Target, protein Rrf2 from Desulfovibrionaceae: MRCQDCLFHISRLDDFHEETMRITTKSRYATRMVLDIAVHGQHGPVLSRDIAERQDIPLKYLEKLIRELRKAGLIVSRRGPQGGHTLAIPATDITVGDIVRIMECPPKYDDCACADNDCEGCPMAEGCLTRNIWVETTRCMFEKLDSFVIGELIK

Starting design, an 86-residue minibinder: GMSLEEFVNLVYDQVEEEADQDFDPDDPESHEITSRALREHPEALPGVDPDDPEQIKLLANYMRAWANGEMTTEEFERRFYKDIGQ

Folding the sequences together gives this model.
């Protein structure tokens, strides 16, 4: 709807509340989970149930987010009595912006508010009157989120 | 032959690939994939009947407990076989 008809949708004010907020509960939980693994994983893999207990996240929901983080290459998981989760890359190479992109920005198309979204695949991308509003706002948001490095936060 | 640990990982990977979700010991599709894998690799769990729904459900619960780090491989083998009467 938005990219296909976004040229004059500014008059629908109730849409701004939902479409301009990209930091959902999902991103907050995922950020806390990555921080938890970074802090507690220094002595070996971290178990899902331990993260869920420490972070007060429902275990079933946490396991869903673990799967997404694993598919995105941020964590590695091993099953079994010596298993658990570890960071796939150094904590100093992960930003909060990286996590938010994974959680909020699907790979295909397209919410105009995503930082990596160049409106590829949107049939109305050319001539879109509101594109600059969302692109510039999203750029500023991710510039700030990218200033929070996981490895620095856990010091 | 395939070890118990390799069997559990195979089933988990197949559930993720085929059902696009995590293994769920209460889910019939996870049970079907478990049964199929056991038919293909009976040496991983000798004496278990892949067509017995009660054994497969019990196996699924043990596999999840093992995968989550709640029991060792040795505990899995000992307790599971005791529970199915073997």
């Amino acid at each position: 709807m938005r990219c296909q008809d976004c040229l004059f949708h500014i008059s629908r004010l109730d849409d701004f509340h939902e479409e301009t907020m990209r930091i959902t509960t999902k991103s907050r939980y995922a950020t806390r989970m990555v921080l938890d693994i970074a802090v507690h994983g220094q002595h070996g893999p971290v178990l899902s149930r331990d993260i869920a207990e420490r972070q007060d996240i429902p275990l079933k929901y946490l396991e869903k987010l673990i799967r997404e983080l694993r598919k995105a290459g941020l964590i590695v998981s091993r099953r079994g009595p010596q298993g658990g989760h570890t960071l796939a890359i150094p904590a100093t190479d992960i930003t909060v912006g990286d996590i938010v992109r994974i959680m909020e920005c699907p790979p295909k198309y397209d919410d105009c508010a995503c930082a990596d979204n160049d409106c590829e695949g949107c049939p109305m991308a050319e001539g879109c009157l509101t594109r600059n509003i969302w692109v510039e706002t999203t750029r500023c948001m991710f510039e700030k989120l990218d200033s929070f490095v996981i490895g620095e936060l856990i010091k | 032959g395939m070890s118990l640990e390799e069997f559990v990982n195979l089933v988990y990977d197949q559930v993720e690939e085929e059902a696009d979700q995590d293994f769920d010991p209460d889910d019939p599709e996870s049970h079907e994939i478990t049964s199929r894998a056991l038919r293909e690799h009976p040496e991983a769990l000798p004496g278990v009947d892949p067509d017995d729904p009660e054994q497969i459900k019990l196996l699924a619960n043990y596999m999840r407990a093992w995968a989550n780090g709640e029991m060792t491989t040795e505990e899995f083998e000992r307790r599971f076989y005791k529970d199915i009467g073997q």

The site on the target is rich in positive charge. Its helices contribute Arg49, Lys60, Lys64, Arg67, Arg70 and Lys71, along with Leu59 and the acidic Glu63, while loops supply Leu47, Arg79, Gly80 and Pro81. All structures and outcomes here are computed, so every gain or loss in binding is a prediction rather than a measurement.

In the starting design, the binder's first helix meets target Arg79 with a hydrogen bond from Asn9, packing from Tyr12 and a salt bridge from Asp13. Binder Glu16, on the same helix, pairs with target Arg67 and Arg70, and Asp20 in the following loop pairs with Arg67 and Lys71. On the binder's third helix, Trp66 lies against target Arg79, Gly80 and Pro81, while Ala67 rests on Arg79 and forms a backbone-to-backbone hydrogen bond with Gly80. Just beyond it, binder Glu70 pairs with target Arg49. Each design below makes its substitutions in the incumbent, the best binder up to that point, and is compared with it.

With Asp13Gln/Asn68Asp, predicted binding is weaker. Glutamine lacks the charge that binder Asp13 brings to target Arg79, and position 68, which only brushes target Leu47, Arg49 and Glu63, now puts an acid near that glutamate. Either could be costly, but the complex cannot be modelled with confidence, so the new contacts are unknown. The starting design remains the incumbent.

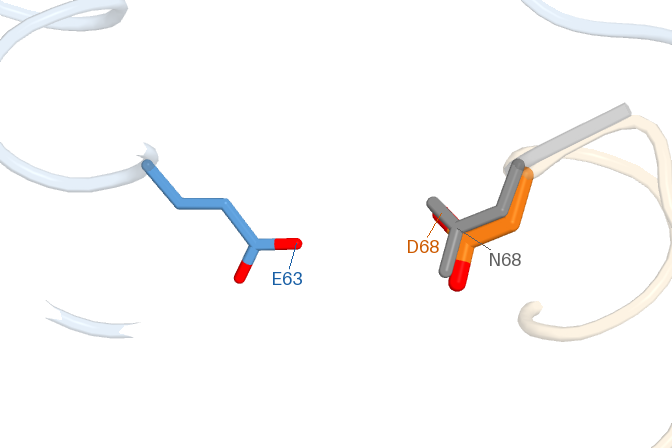
Asn68Asp beside target Glu63, with the old side chain in gray, the new one in orange and the target in blue. Throughout, dashed lines are the polar contacts of just the one model drawn; the discussion ignores those that don't recur across predictions.

Asn61Glu/Arg64Asn is expected to hurt. Both positions are on the binder's third helix, where Asn61 has no lasting contact with the target and Arg64 only grazes target Glu63. The pair makes this stretch more negative, which might be unfavorable near that glutamate. No reliable pose emerges, however, and such faint original contacts explain little. Neither substitution is kept.

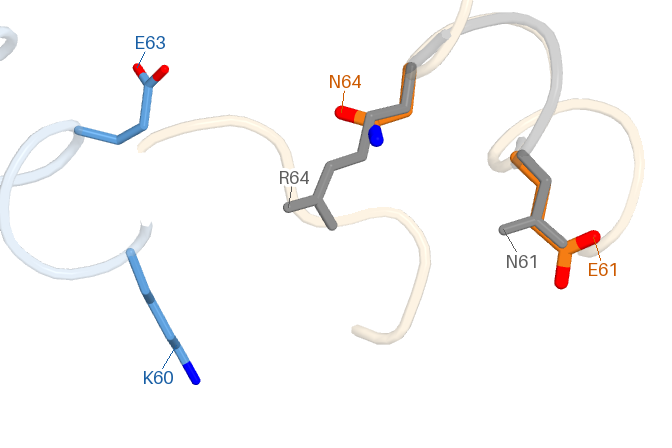
Arg64Asn and Asn61Glu with target Lys60 and Glu63.

Asn9Glu/Gln21Trp is predicted to be very damaging. Binder Asn9 hydrogen-bonds to target Arg79, and the loop residue Gln21 lies at the edge of target Arg67. A glutamate might seem a natural partner for Arg79, but it is longer than asparagine and joins a helix face that already carries Asp13. Tryptophan, meanwhile, adds considerable bulk to the loop. With no dependable model of the complex, the loss cannot be assigned to either, and both are dropped.

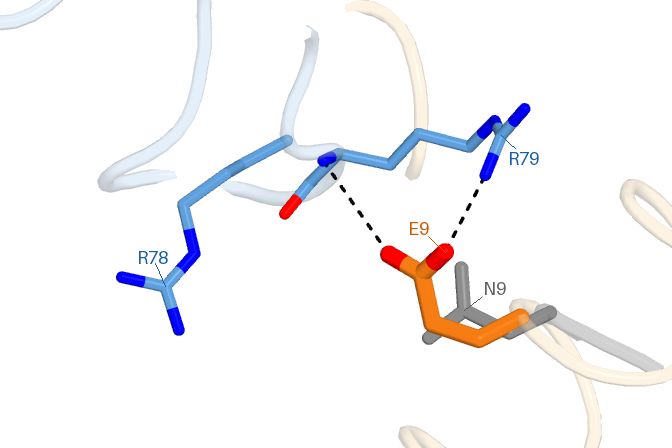
Asn9Glu near target Arg78 and Arg79.

Asp20Ala/Gln21Arg is predicted to weaken binding. In the binder's loop, Ala20 gives up the aspartate's salt bridges to target Arg67 and Lys71, keeping only a glancing contact with Arg67. Arg21 engages that residue no more than glutamine does, and binder Glu16 also loses its bridge to it. Removing an acid and adding a base probably leaves this positive patch poorly matched. The incumbent stands.

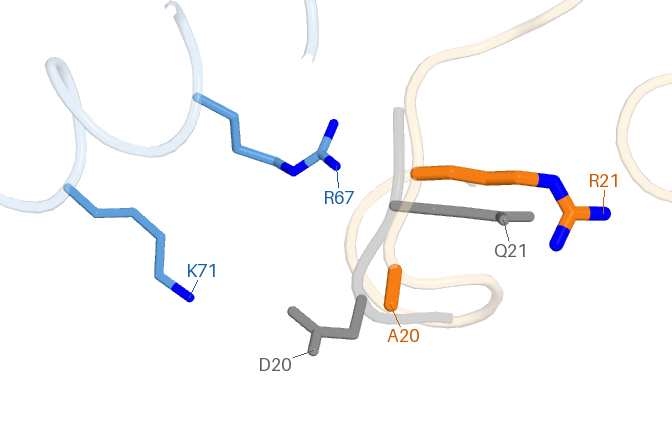
Asp20Ala and Gln21Arg with target Arg67 and Lys71.

Glu16Asp/Glu70Arg is predicted to be tolerated, with essentially no change in binding. The shorter acid at binder position 16 keeps the salt bridges to target Arg67 and Arg70 and adds one to Lys71. At binder position 70, the bridge to target Arg49 gives way to two positive charges close together. A gain at one position may offset a loss at the other, or both may matter little. The pair is not carried forward.

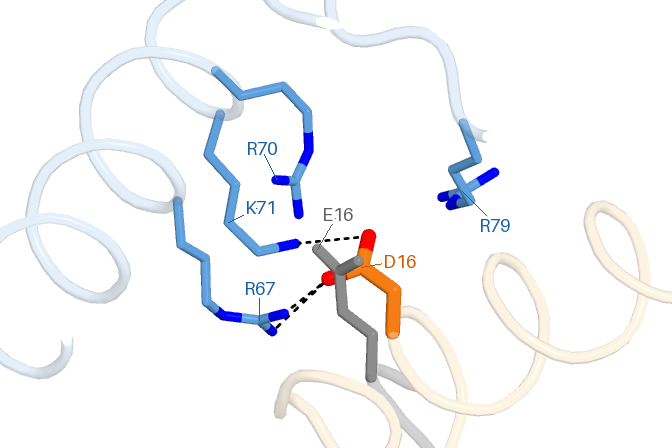
Glu16Asp among target Arg67, Arg70, Lys71 and Arg79.

Glu16Gln/Gly69Leu is expected to reduce affinity. Glutamine is about the size of binder Glu16 but cannot form its salt bridges to target Arg67 and Arg70. Gly69, just past the binder's third helix, lightly touches target Gly80 and Pro81, and a leucine may crowd that loop or disfavor a turn that glycine makes easily. These remain inferences, since the pose is uncertain. The starting design stays.

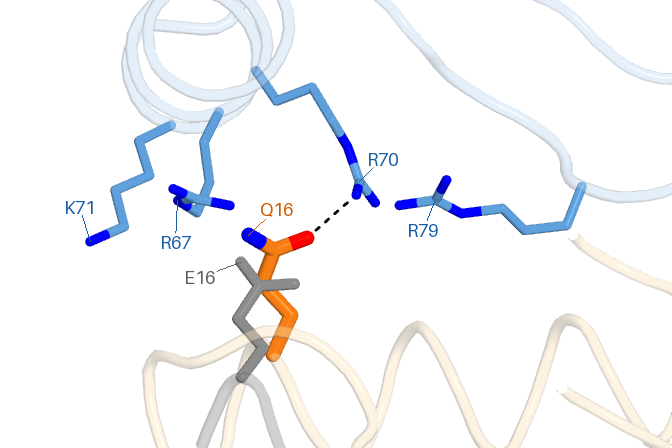
Glu16Gln with target Arg67, Arg70, Lys71 and Arg79.

Asp22Val/Arg64Tyr is predicted to strengthen binding. In the binder's loop, Asp22 only skims target Glu63, Arg67 and Arg70, whereas Val22 packs against Glu63 and Arg67. From the third helix, Tyr64 both packs on and hydrogen-bonds to target Glu63, which the arginine hardly reaches. Elsewhere, binder Glu16 gains packing and a backbone hydrogen bond with target Arg67, and binder Asp26 pairs with target Lys60. Charged side chains have nonpolar stems, and covering these plausibly does more than placing charges loosely nearby. The share due to each substitution is unknown, and both enter the new incumbent.

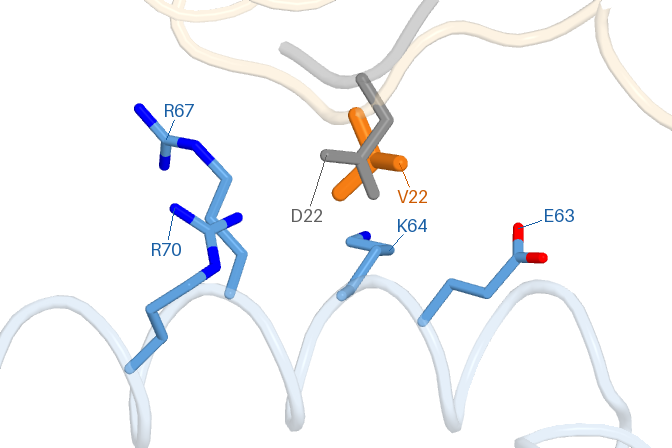
Asp22Val with target Glu63, Lys64, Arg67 and Arg70.

Predicted binding is much weaker with Ala67Gly/Gly69Val. Glycine removes the methyl group that binder Ala67 sets against target Arg79, and it may loosen the helix end that hydrogen-bonds to target Gly80. Valine puts a branched side chain at position 69, close to target Gly80 and Pro81. The model settles on no convincing arrangement, so either or both could be responsible. The incumbent is unchanged.

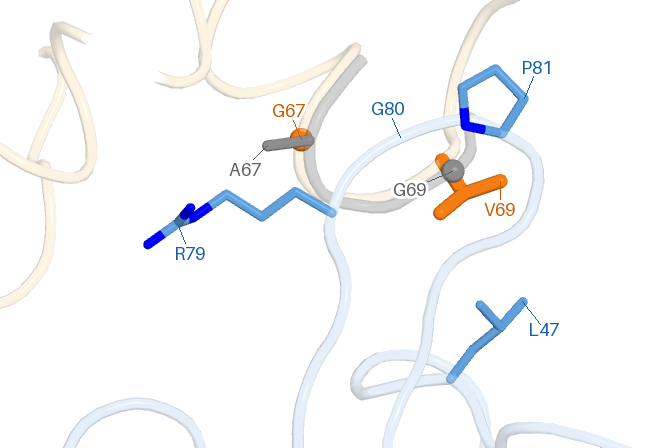
Gly69Val and Ala67Gly beside target Leu47, Arg79, Gly80 and Pro81.

Tyr12His/Asn68Ser is expected to enhance affinity. Binder His12 lies against target Arg79 as the tyrosine does, so a flat ring is preserved there. Asn68 has only marginal contact with target Leu47, Ser48 and Glu63, while Ser68 makes a backbone hydrogen bond to target Arg49. The smaller side chain may let the end of the helix sit more snugly, though its effect is not separated from the histidine's. Binder Asp20 loses its bridge to target Lys71, yet the pair comes out ahead and this design becomes the incumbent.

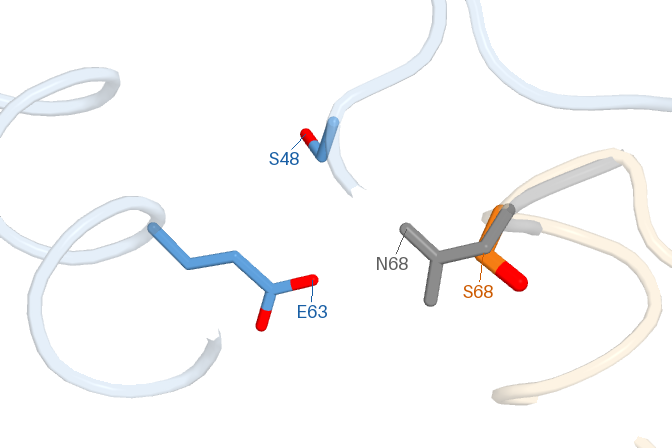
Asn68Ser near target Ser48 and Glu63.

Glu16Gln/Gly69Tyr is expected to hurt severely. In the incumbent, binder Glu16 forms salt bridges with target Arg67, Arg70 and Arg79, none of which a neutral amide can keep. Tyrosine also brings a large ring to a position where binder Gly69 just fringes target Leu47, Arg49, Gly80 and Pro81. Lost charge and crowding are both plausible, but no trustworthy pose is available to distinguish them. Both substitutions are set aside.

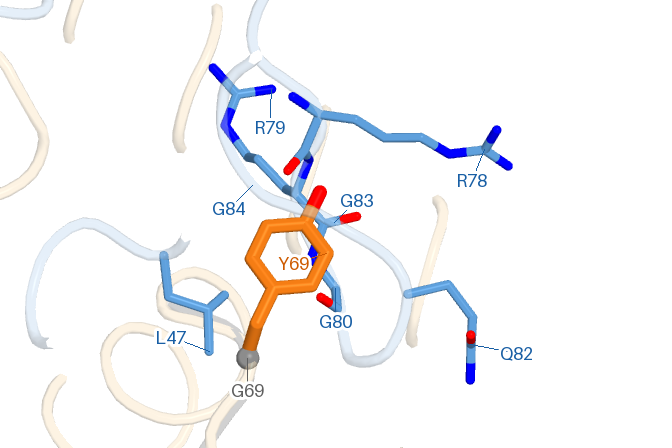
Gly69Tyr laid onto the incumbent's pose, with target Leu47, Arg78, Arg79 and Gly80 among the residues drawn.

Val22Ile/Ala67Ile is predicted to weaken binding sharply. Binder Val22 packs on target Glu63 and Arg67, and isoleucine extends it by a single carbon. The step is larger at binder Ala67, whose backbone is close enough to hydrogen-bond with target Gly80. A bulky branch there could push the chains apart, although the uncertain pose leaves open a cost at position 22 as well. Valine and alanine stay.

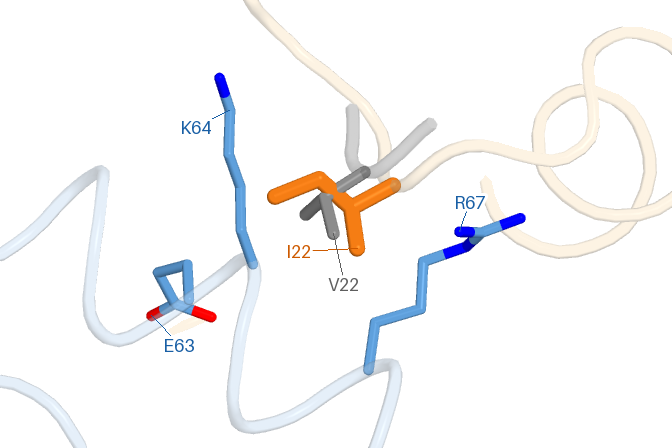
Val22Ile with target Glu63, Lys64 and Arg67.

Ser68Asp/Thr72Tyr is expected to reduce affinity greatly. Binder Asp68 keeps the backbone hydrogen bond to target Arg49 and adds a salt bridge to it, but also sits close to the like charge of target Glu63. In the binder's adjoining loop, Tyr72 packs on target Pro81, which the threonine scarcely meets. Repulsion from Glu63 would fit the earlier setback involving Asp68, but the contacts alone do not explain so large a loss. The pair is discarded despite its added interactions.

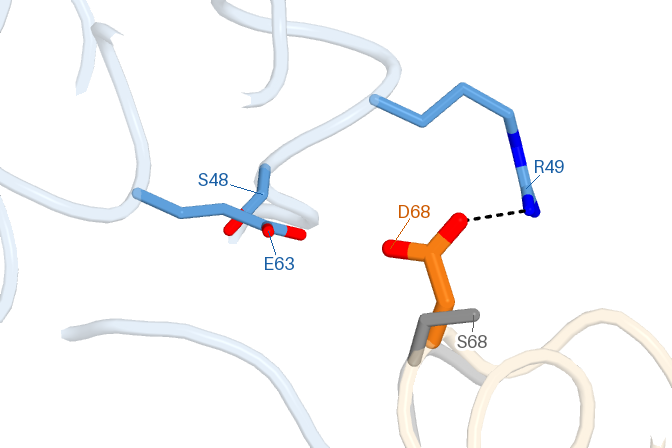
Ser68Asp with target Ser48, Arg49 and Glu63.

For Ala67Tyr/Ser68Tyr, predicted binding is far weaker. Large rings replace small neighboring side chains where the binder's third helix makes backbone hydrogen bonds with target Gly80 and Arg49. There is probably too little room for them at such close range, though no well-defined complex emerges to confirm it. The incumbent holds.

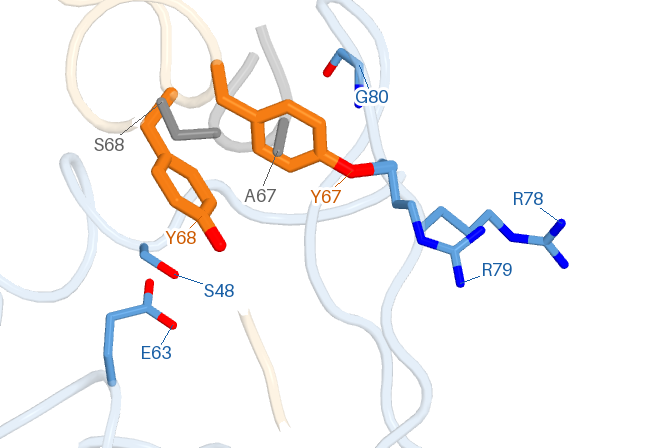
Ala67Tyr and Ser68Tyr with target Ser48, Glu63, Arg78, Arg79 and Gly80.

Pro25Glu/Asn61Met is predicted to be advantageous. Pro25, in the binder's loop, has no persistent contact with the target, whereas Glu25 forms a salt bridge with target Lys60. Binder position 61 makes no regular contact as either asparagine or methionine. The new charge pair is the visible explanation, but methionine could contribute indirectly by favoring the helix. Both are retained in the new incumbent.

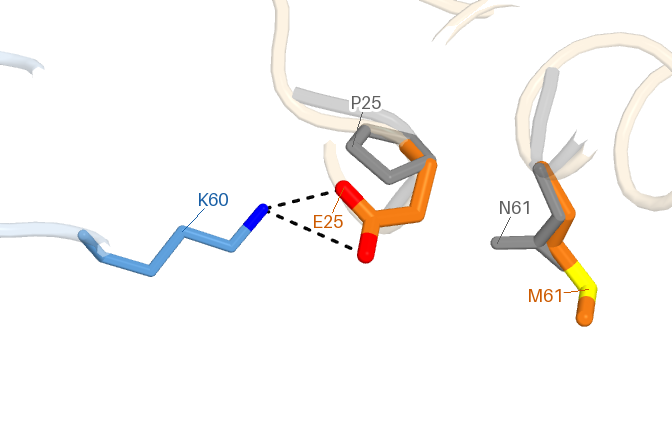
Pro25Glu and Asn61Met with target Lys60.

Glu16Leu/Asp24Leu is predicted to be highly damaging. Binder Glu16 pairs with target Arg67, Arg70 and Arg79, and the loop residue Asp24 pairs with target Lys60. Leucine might mimic the glutamate's packing on Arg67, but it cannot balance a positive charge at either position. The loss of those pairings is a likely cause, although the variant has no reliable pose. Both acids stay.

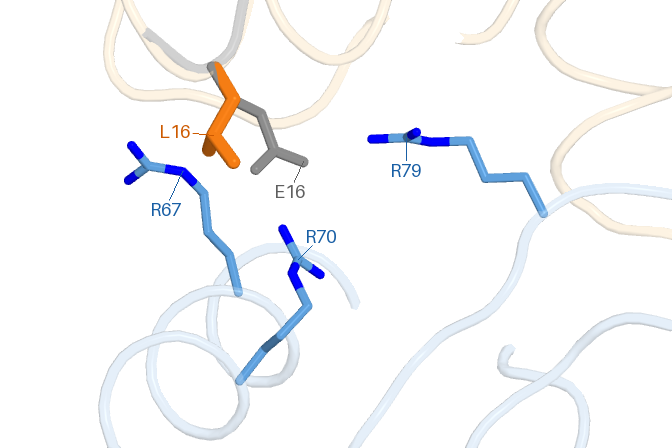
Glu16Leu laid onto the incumbent's pose, with target Arg67, Arg70 and Arg79.

Glu16Gln/Trp66Lys is expected to hurt badly. Binder position 16 again loses its charge amid the target's arginines. Lysine also removes the broad ring that binder Trp66 lays over target Arg79, Gly80 and Pro81, and brings a positive charge toward Arg79. Both changes look unfavorable, but the complex is too uncertain to show which matters more. Neither is adopted.

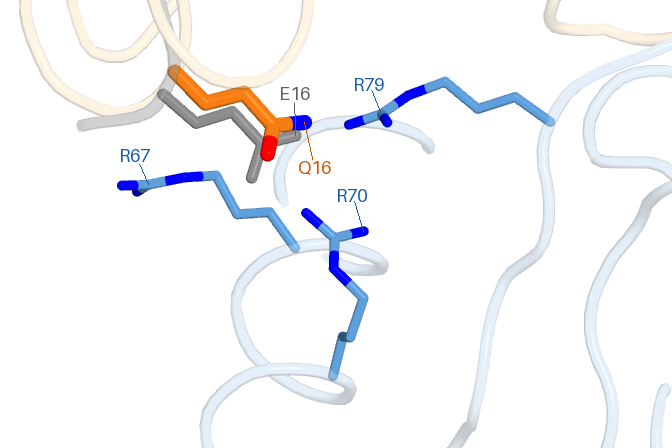
Glu16Gln laid onto the incumbent's pose, with target Arg67, Arg70 and Arg79.

The best design overall carries Tyr12His/Asp22Val/Pro25Glu/Asn61Met/Arg64Tyr/Asn68Ser. Its interface is modelled with confidence, and its predicted binding is much stronger than that of the starting design.

Final design: GMSLEEFVNLVHDQVEEEADQVFDEDDPESHEITSRALREHPEALPGVDPDDPEQIKLLAMYMYAWASGEMTTEEFERRFYKDIGQ

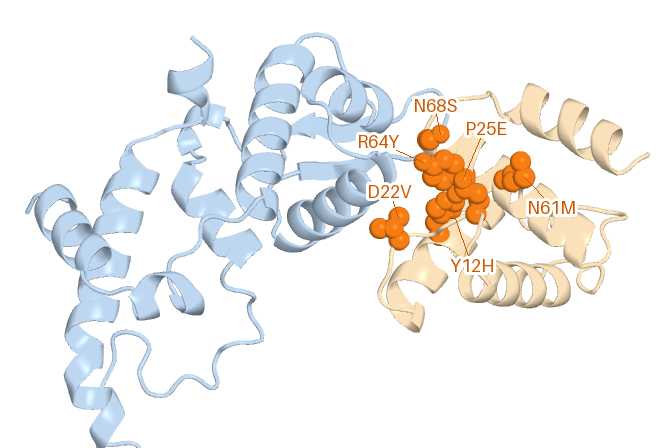
The whole final complex, with the target in pale blue, the binder in pale orange and the side chains that differ from the start as orange spheres.

The predictions favor a binder that meets this target's basic residues with well-placed acids, though every substitution came with a partner and no single position is tested alone. Binder position 16 appears central, facing target Arg67, Arg70 and Arg79: aspartate is tolerated in the one pairing tried, while every design with a neutral residue there fares worse. Binder Asp13, Asp20 and the Asp24 and Glu25 pair extend this matching to target Arg79, Arg67 and Lys60, respectively. The bridge from binder Glu70 to target Arg49 may be more dispensable.

The models also favor close packing. Around target Arg79 and its loop, that means binder Asn9 for a hydrogen bond, a ring such as histidine at 12 and tryptophan at 66. Along the target helix bearing Glu63 and Arg67, it means a compact hydrophobic residue at binder position 22 and a tyrosine at 64 that can both pack and hydrogen-bond. At the end of the binder's third helix, the preference is for small residues, namely Ala67, Ser68 and Gly69. The predictions argue against adding bulk at those positions, trimming Ala67 to glycine, placing an acid at 68 beside target Glu63, or neutralizing the acids that face the target's arginine cluster.